Engineer: Which surface of the target does this nanobody cover?

Analyst: A patch of helix, strand and loop on the ribonuclease P protein component of Aeromonas hydrophila, where hydrophobic side chains lie among lysines and arginines.

Engineer: The target sequence is: MPTQHTFSRELRLLTPEHFKRVFAEPVRAASPQITLLACPNTLEHPRLGLAVPKKALKRAVWRNRVKRVVRESFRLNQANLPAIDIVVIAKAGVKEMDNEELFKLLEKLWRTLSRRCNG

The starting nanobody is: QVQLQESGGGLVQAGGSLRLSCAASGTNFSEDIFGWYRQAPGKQREWVAGILPGYPPYYADFVKGRFTISRDNAKNTVFLQMNSLKPEDTAVYYCNRLGGSDDSPESPWGKGTQVTVSS

The two are predicted to dock like this:
């Protein structure tokens, strides 16, 4: 039943150990609304972890929209990303952005992160 | 501009306890991600613990169970409670802001606070 639209397990950060590695010495790309933290991995592809805390986005519908947009943006841009583990941290300001604005912001942040990981 | 001031270090006997503090200014503290790091003489700085808004804290394997990271949003302060200290915990301890609203490629490091554990 898997389709090309599923966010496969190999693309996700799934364990506390994965998150610890990112925190140890992260490469950063940030805006007032979203922070990305990343570190190199030993795989052939990037991985994505999401931090969308209730404290920043109190309503589940806000959190679910942000998660969906981030996952879709990652899926569309992953071919242009190095082999890095990425944690995406959403902040309260994302609720003021529509989907188009959020996609544009993420595209900018992916590019910044890729540049800083390769430089 | 973000400023971090570490305090609370000192000389303690093995098995003893210390509580480190990190006062932060110039940040949106409640949404920021903080970590504690340490550097022993002649070694590279290593990550100790991290605190991410809305999630349980993360710890490096060597300190799990002995140290506790916490935050007080009213005081803009991050803490590291260190129990059951060992001589190998001797190091200068630093806090650092891992994520925030600014897109600085590096977070500035403070002067740190010296912890010395005698046997």
């Amino acid at each position: 039943m898997p389709t090309q639209h599923t966010f496969s397990r190999e693309l996700r950060l799934l364990t506390p150990e994965h998150f610890k590695r990112v925190f140890a010495e992260p490469v950063r790309a940030a805006s007032p609304q979203i922070t990305l933290l990343a570190c190199p991995n030993t795989l052939e592809h990037p991985r994505l972890g999401l931090a969308v805390p209730k404290k920043a986005l109190k309503r589940a519908v806000w959190r679910n929209r942000v998660k969906r947009v981030v996952r879709e943006s990652f899926r569309l841009n992953q071919a242009n990303l190095p082999a890095i583990d990425i944690v995406v941290i959403a902040k309260a300001g994302v609720k003021e952005m529509d989907n188009e604005e959020l996609f544009k912001l993420l595209e900018k942040l992916w590019r910044t992160l890729s540049r800083r990981c390769n430089g | 501009q973000v400023q971090l001031q570490e305090s609370g270090g000192g000389l303690v006997q093995a098995g003893g306890s210390l509580r480190l503090s990190c006062a932060a200014s110039g940040t949106n503290f409640s949404e920021d991600i903080f970590g504690w790091y340490r550097q022993a003489p002649g070694k590279q700085r290593e990550w100790v613990a991290g605190i991410l808004p809305g999630y349980p804290p993360y710890y490096a394997d060597f300190v799990k169970g002995r140290f506790t990271i916490s935050r007080d949003n009213a005081k803009n302060t991050v803490f590291l409670q260190m129990n059951s200290l060992k001589p190998e915990d001797t190091a200068v301890y630093y806090c650092n802001r891992l994520g925030g609203s600014d897109d600085s490629p590096e977070s500035p490091w403070g002067k740190g606070t010296q912890v010395t554990v005698s046997s």

Analyst: Structures and outcomes here are all computed, without any lab measurement. Numbering is sequential along each chain, and residues are the binder's unless marked as the target's. Each step builds on the best design so far.

Engineer: In CDR2, Gly54 grazes target Pro53, and Tyr58 rests on target Phe19 and Phe23. Are Gly54Met and Tyr58Trp bad news?

Analyst: Yes, predicted binding suffers. Methionine meets target Pro53 and tryptophan adds target Pro16 and Lys20, so the contacts don't explain the drop.

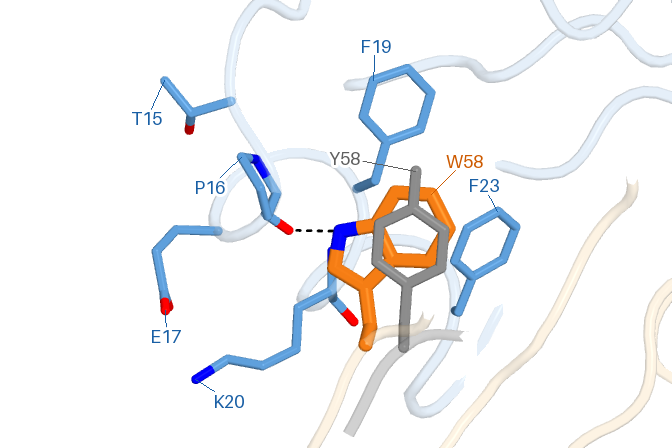
Tyr58Trp beside target Phe19 and Phe23, with the old side chain gray, the new orange and target residues blue. Dashes in these pictures mark polar contacts in a single prediction; the text follows the consensus of the predictions, so the two can differ.

Engineer: Tyr55 touches target Ala51. In CDR3, Leu98 covers target Phe23 and Pro26, and Asp103 pairs with target Arg116. What is your estimate for Tyr55Phe, Leu98Gln and Asp103Glu?

Analyst: Weaker binding, by this estimate. Phe55 adds target Pro53, Gln98 trades packing for a hydrogen bond, and Asp102 takes over the salt bridge. Lost hydrophobic cover may matter, as may Gly100's lost backbone bonds.

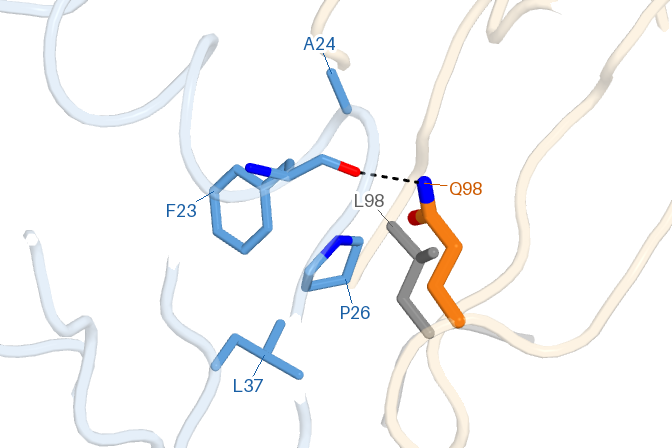
Leu98Gln beside target Phe23, Pro26 and Leu37.

Engineer: Tyr58 lies on both target phenylalanines, and Asp102 skims target Ala30. Where does Tyr58Leu with Asp102Gln land?

Analyst: Above the best design so far, as predicted, so both carry forward. Leu58 keeps both rings and adds target Lys20, while Gln102's backbone bonds to target Arg28. Leucine may fit this hydrophobic patch better, though either change could be responsible.

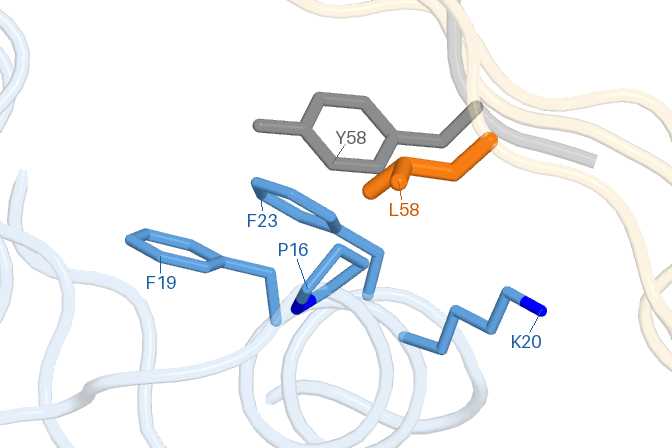
Tyr58Leu beside target Phe19, Lys20 and Phe23.

Engineer: Gly99's backbone bonds to target Lys91, while Ser104 and Ser107 hydrogen-bond to target Arg28. Do Gly99Leu, Ser104Thr and Ser107Phe make it stick better?

Analyst: No, predicted binding is far worse. No reliable placement emerges, so crowding in CDR3 is only a guess.

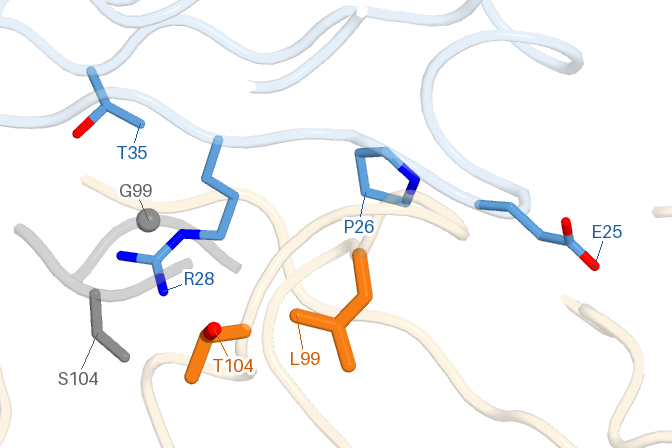
Gly99Leu and Ser104Thr, laid onto the earlier pose, near target Arg28 and Thr35.

Engineer: CDR1's Ile33 touches target Phe23 and Ile89, Tyr55 target Leu50 and Ala51, and Tyr59's backbone target Lys20. Do Ile33Thr, Tyr55Leu and Tyr59Thr raise, lower or preserve binding?

Analyst: They raise it in the prediction, and all stay. Thr33 meets target Phe23 and Leu37, Leu55 meets target Phe19, and Thr59 keeps the backbone bond. Binder Pro53 also reaches target Ile89, so smaller side chains may let the loops settle.

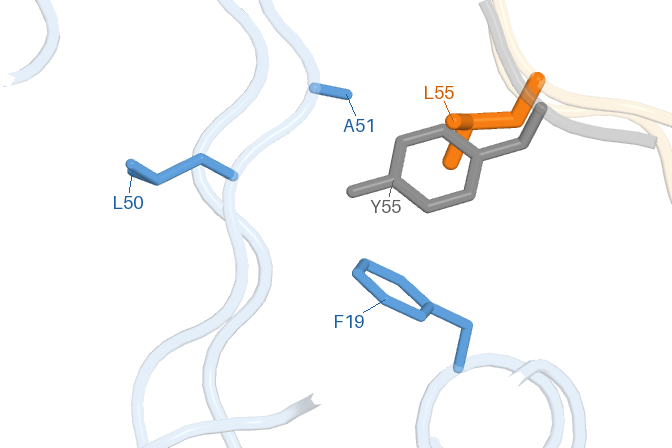
Tyr55Leu beside target Phe19, Leu50 and Ala51.

Engineer: Ser101 brushes target Pro32, while Gln102 and Ser104 brush target Arg28. How would you classify Ser101Val, Gln102Trp and Ser104Trp?

Analyst: Strongly detrimental to predicted affinity. Valine settles against target Pro32, but neither tryptophan finds a lasting partner. Large rings may not suit this charged edge.

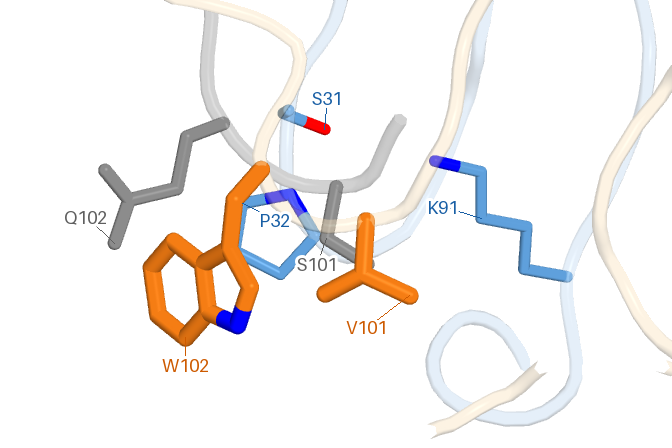
Ser101Val and Gln102Trp near target Ser31, Pro32 and Lys91.

Engineer: Leu58 touches target Pro16, Phe19 and Lys20, Gly99 bonds to target Thr35, and Asp103 pairs with target Arg116. Are Leu58Val, Gly99Leu and Asp103Asn bad news?

Analyst: Yes, predicted binding suffers badly. Val58 reaches only target Phe23, Leu99 loses the backbone bond, and neutral Asn103 loses the salt bridge. Each loss could contribute.

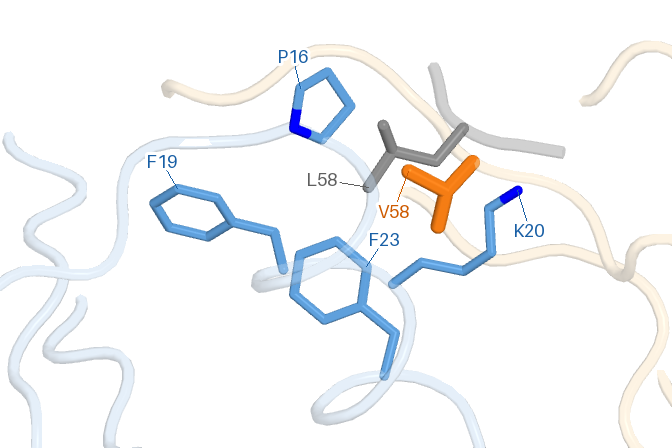
Leu58Val beside target Pro16, Phe19, Lys20 and Phe23.

Engineer: Leu52 covers target Phe19, Phe23 and Ile89, binder Pro53 meets target Pro53 and Ile89, and Gly99 bonds to target Thr35. Your estimate for Leu52Lys, Pro53Ile and Gly99His?

Analyst: Much weaker binding, by this estimate, with no dependable arrangement to inspect. Burying lysine's charge among hydrophobic residues is one plausible cost.

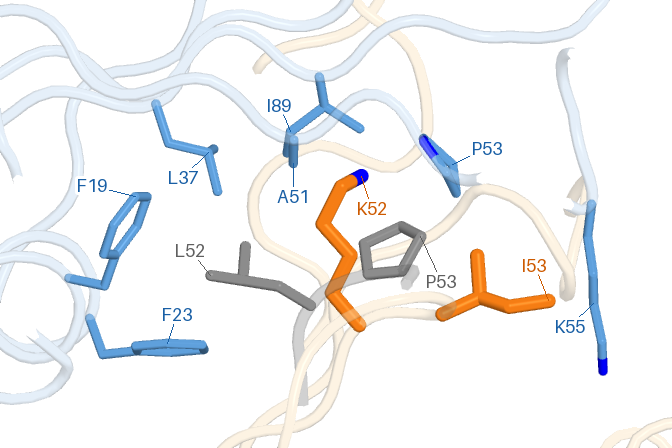
Leu52Lys and Pro53Ile, laid onto the earlier pose, near target Phe19, Phe23 and Ile89.

Engineer: Gly50 grazes target Phe23, Thr59's backbone bonds to target Lys20, and Ser104 skims target Arg28 and Arg116. Where do Gly50Ser, Thr59Val and Ser104Asn land?

Analyst: Far below the best design so far, in the prediction. The complex is too uncertain for contacts to explain why.

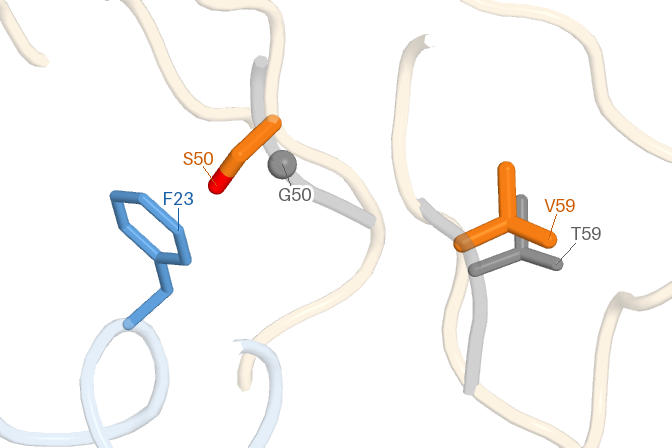
Thr59Val and Gly50Ser with target Phe23.

Engineer: Thr33 touches target Phe23 and Leu37, Leu58 target Pro16, Phe19 and Lys20, and Thr59 that same lysine. Do Thr33Val, Leu58Tyr and Thr59Tyr improve the grip?

Analyst: No, modelled binding worsens. Val33 adds target Ile89 and Tyr58 adds target Phe23, but binder Pro53 leaves that isoleucine. The new packing may displace a better fit.

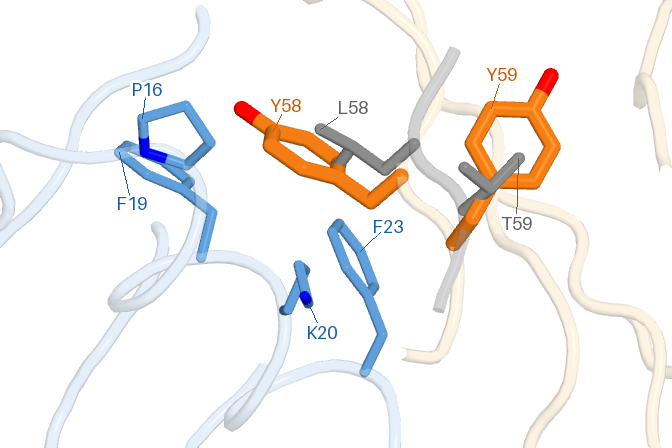
Leu58Tyr and Thr59Tyr near target Phe19, Lys20 and Phe23.

Engineer: Leu55 leans on target Phe19, and Pro105 grazes target Arg116. Do Leu55Gly and Pro105Ser raise, lower or preserve binding?

Analyst: They sharply lower predicted binding. Neither new residue holds a contact, and Thr33, Leu58 and Gly99 lose partners. Removing leucine probably uncovers hydrophobic surface, and both changes may loosen their loops.

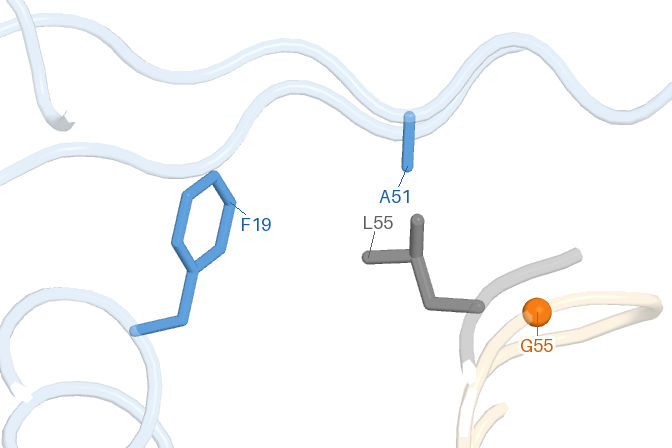
Leu55Gly beside target Phe19 and Ala51.

Engineer: Leu98 covers target Phe23, Pro26 and Leu37, while Gln102 brushes target Arg28 and Pro105 target Arg116. How would you classify Leu98Val, Gln102Glu and Pro105Gly?

Analyst: Detrimental to computed affinity. Val98 keeps those partners and, like Gly105, gains a backbone bond to target Arg28. However, Thr33, binder Pro53 and Gly99 lose contacts, perhaps outweighing the gains.

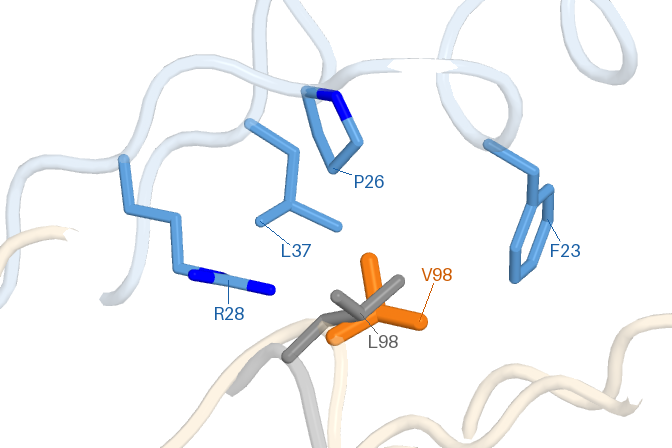
Leu98Val beside target Phe23, Pro26, Arg28 and Leu37.

Engineer: Gly54 just reaches target Pro53, and Ser104 target Arg28 and Arg116. Are Gly54Ala and Ser104Phe bad news?

Analyst: Yes, expected binding suffers. Alanine rests against that proline, while phenylalanine finds no stable partner. CDR2 may need glycine's flexibility, or the unpartnered ring may be costly.

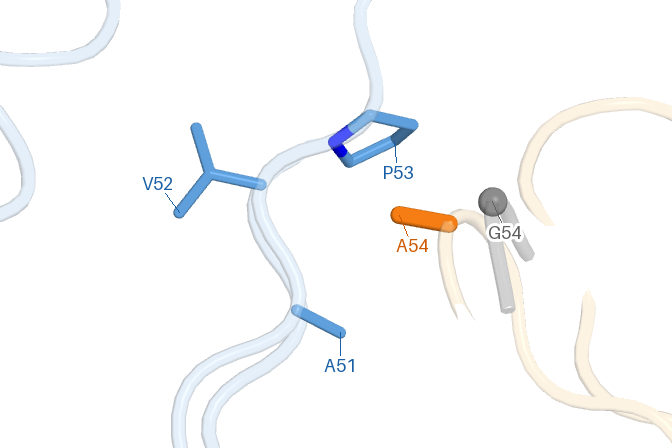
Gly54Ala beside target Ala51, Val52 and Pro53.

Engineer: Phe34 skims target Phe23, Gly54 skims target Pro53, and Leu58 contacts target Pro16, Phe19 and Lys20. Your estimate for Phe34Met, Gly54Met and Leu58Tyr?

Analyst: Weaker binding, by this estimate. The binder shifts, Met54 spreads over target residues 51 to 53, and Asp32 gains salt bridges. But Tyr58 misses target Phe19, and framework Tyr37 and Trp47 release target Phe23, which may cost more.

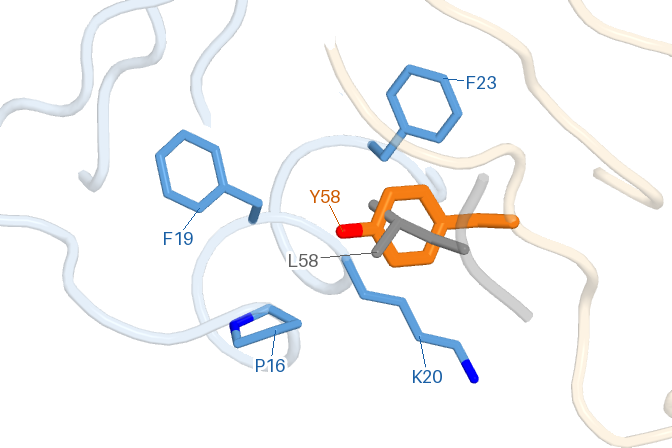
Leu58Tyr beside target Pro16, Phe19, Lys20 and Phe23.

Engineer: Ser104, Pro105 and Glu106 make only glancing contact around target Arg28 and Arg116. Where do Ser104Pro, Pro105Glu and Glu106Asp land?

Analyst: Above the best design so far, by prediction, and all are kept. None grips the target, but the binder shifts: Asp32 pairs with target Arg28 and Leu55 gains target Phe23, while Thr33 and Tyr37 lose contacts. The benefit seems indirect, perhaps through CDR3's shape.

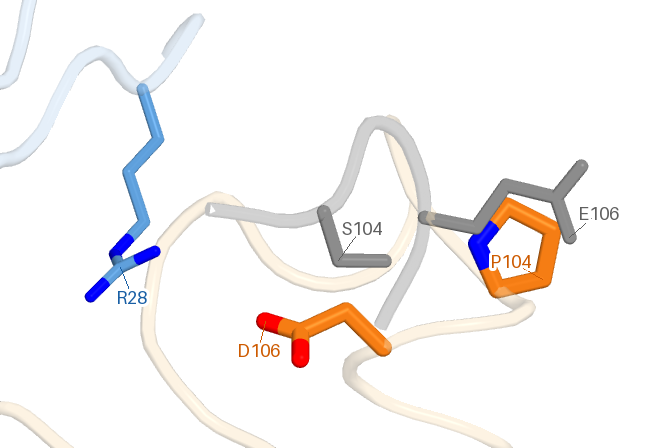
Ser104Pro and Glu106Asp near target Arg28, with the old binder laid onto the new pose.

Engineer: Binder Pro53 meets target Pro53, Thr59 grazes target Lys20, and Leu98 covers target Phe23 and Leu37. Do Pro53Gln, Thr59Tyr and Leu98Pro make it stick better?

Analyst: No, predicted binding worsens. Gln53 adds target Lys55 and Tyr59's backbone bonds to target Lys20, but Pro98 swaps target Leu37 for target Pro26, and Leu55 leaves target Phe23. Poorer hydrophobic packing is a possible cause.

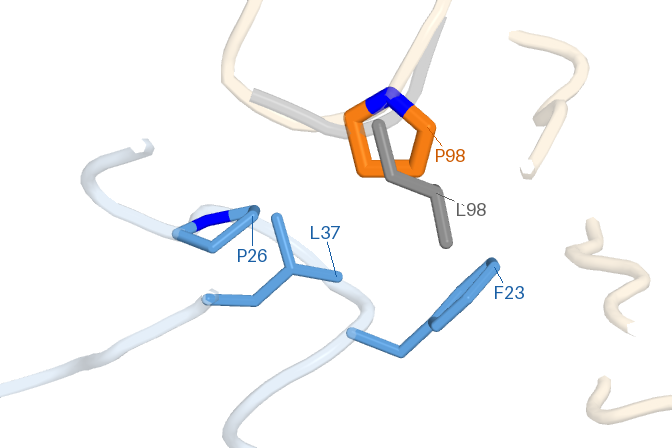
Leu98Pro beside target Phe23, Pro26 and Leu37.

Engineer: Leu55 covers target Phe19, Phe23 and Ala51, with Thr59 and Leu98 placed as before. Do Leu55Gly, Thr59Gln and Leu98Gly raise, lower or preserve binding?

Analyst: They lower predicted binding. Neither glycine packs against the target. Gln59's backbone bonds to target Lys20, and Thr33 and Tyr37 regain contacts, apparently too little to replace the leucines.

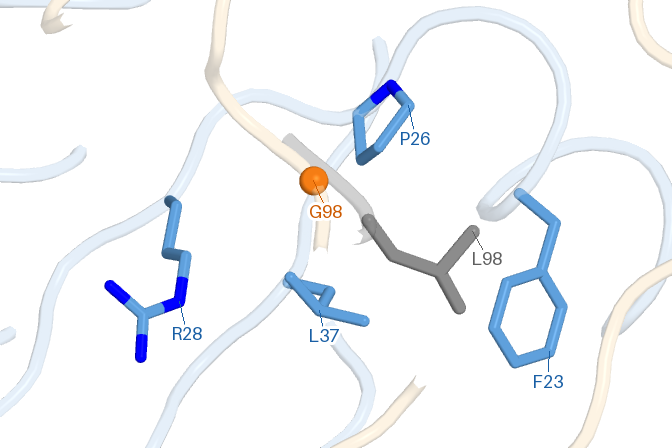
Leu98Gly beside target Phe23, Pro26, Arg28 and Leu37.

Engineer: Which design is best overall?

Analyst: The one carrying Ile33Thr, Tyr55Leu, Tyr58Leu, Tyr59Thr, Asp102Gln, Ser104Pro, Pro105Glu and Glu106Asp. It is predicted to bind far better than the start, with a confidently modelled interface.

Its sequence is: QVQLQESGGGLVQAGGSLRLSCAASGTNFSEDTFGWYRQAPGKQREWVAGILPGLPPLTADFVKGRFTISRDNAKNTVFLQMNSLKPEDTAVYYCNRLGGSQDPEDSPWGKGTQVTVSS

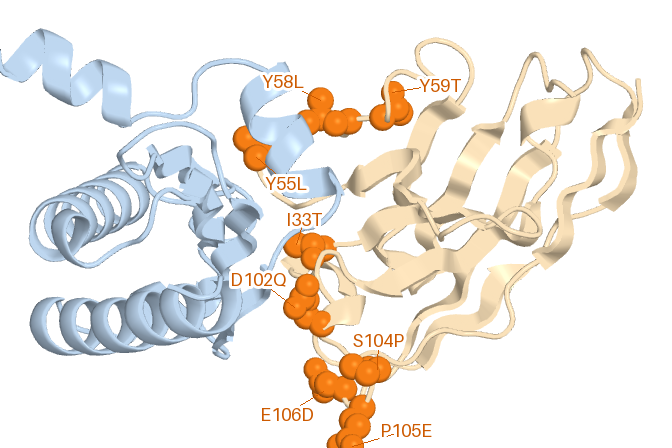
The whole complex, with the target pale blue, the binder pale orange and side chains that differ from the start as orange spheres.

Engineer: What does this target want from a binder?

Analyst: The predictions favor hydrophobic cover centered on target Phe19 and Phe23, supplied by Trp47 and leucines at 52, 55, 58 and 98. At the rim they favor acidic partners: Asp61 for target Lys20 and Asp32 for target Arg28.

They disfavor aromatics at 58 or 104, replacing Gly54 or Gly99, and making those leucines smaller, polar or charged. Because the changes come in groups, each preference is an inference. Extra contacts alone are a poor guide, and what seems to count is keeping the central hydrophobic patch well covered.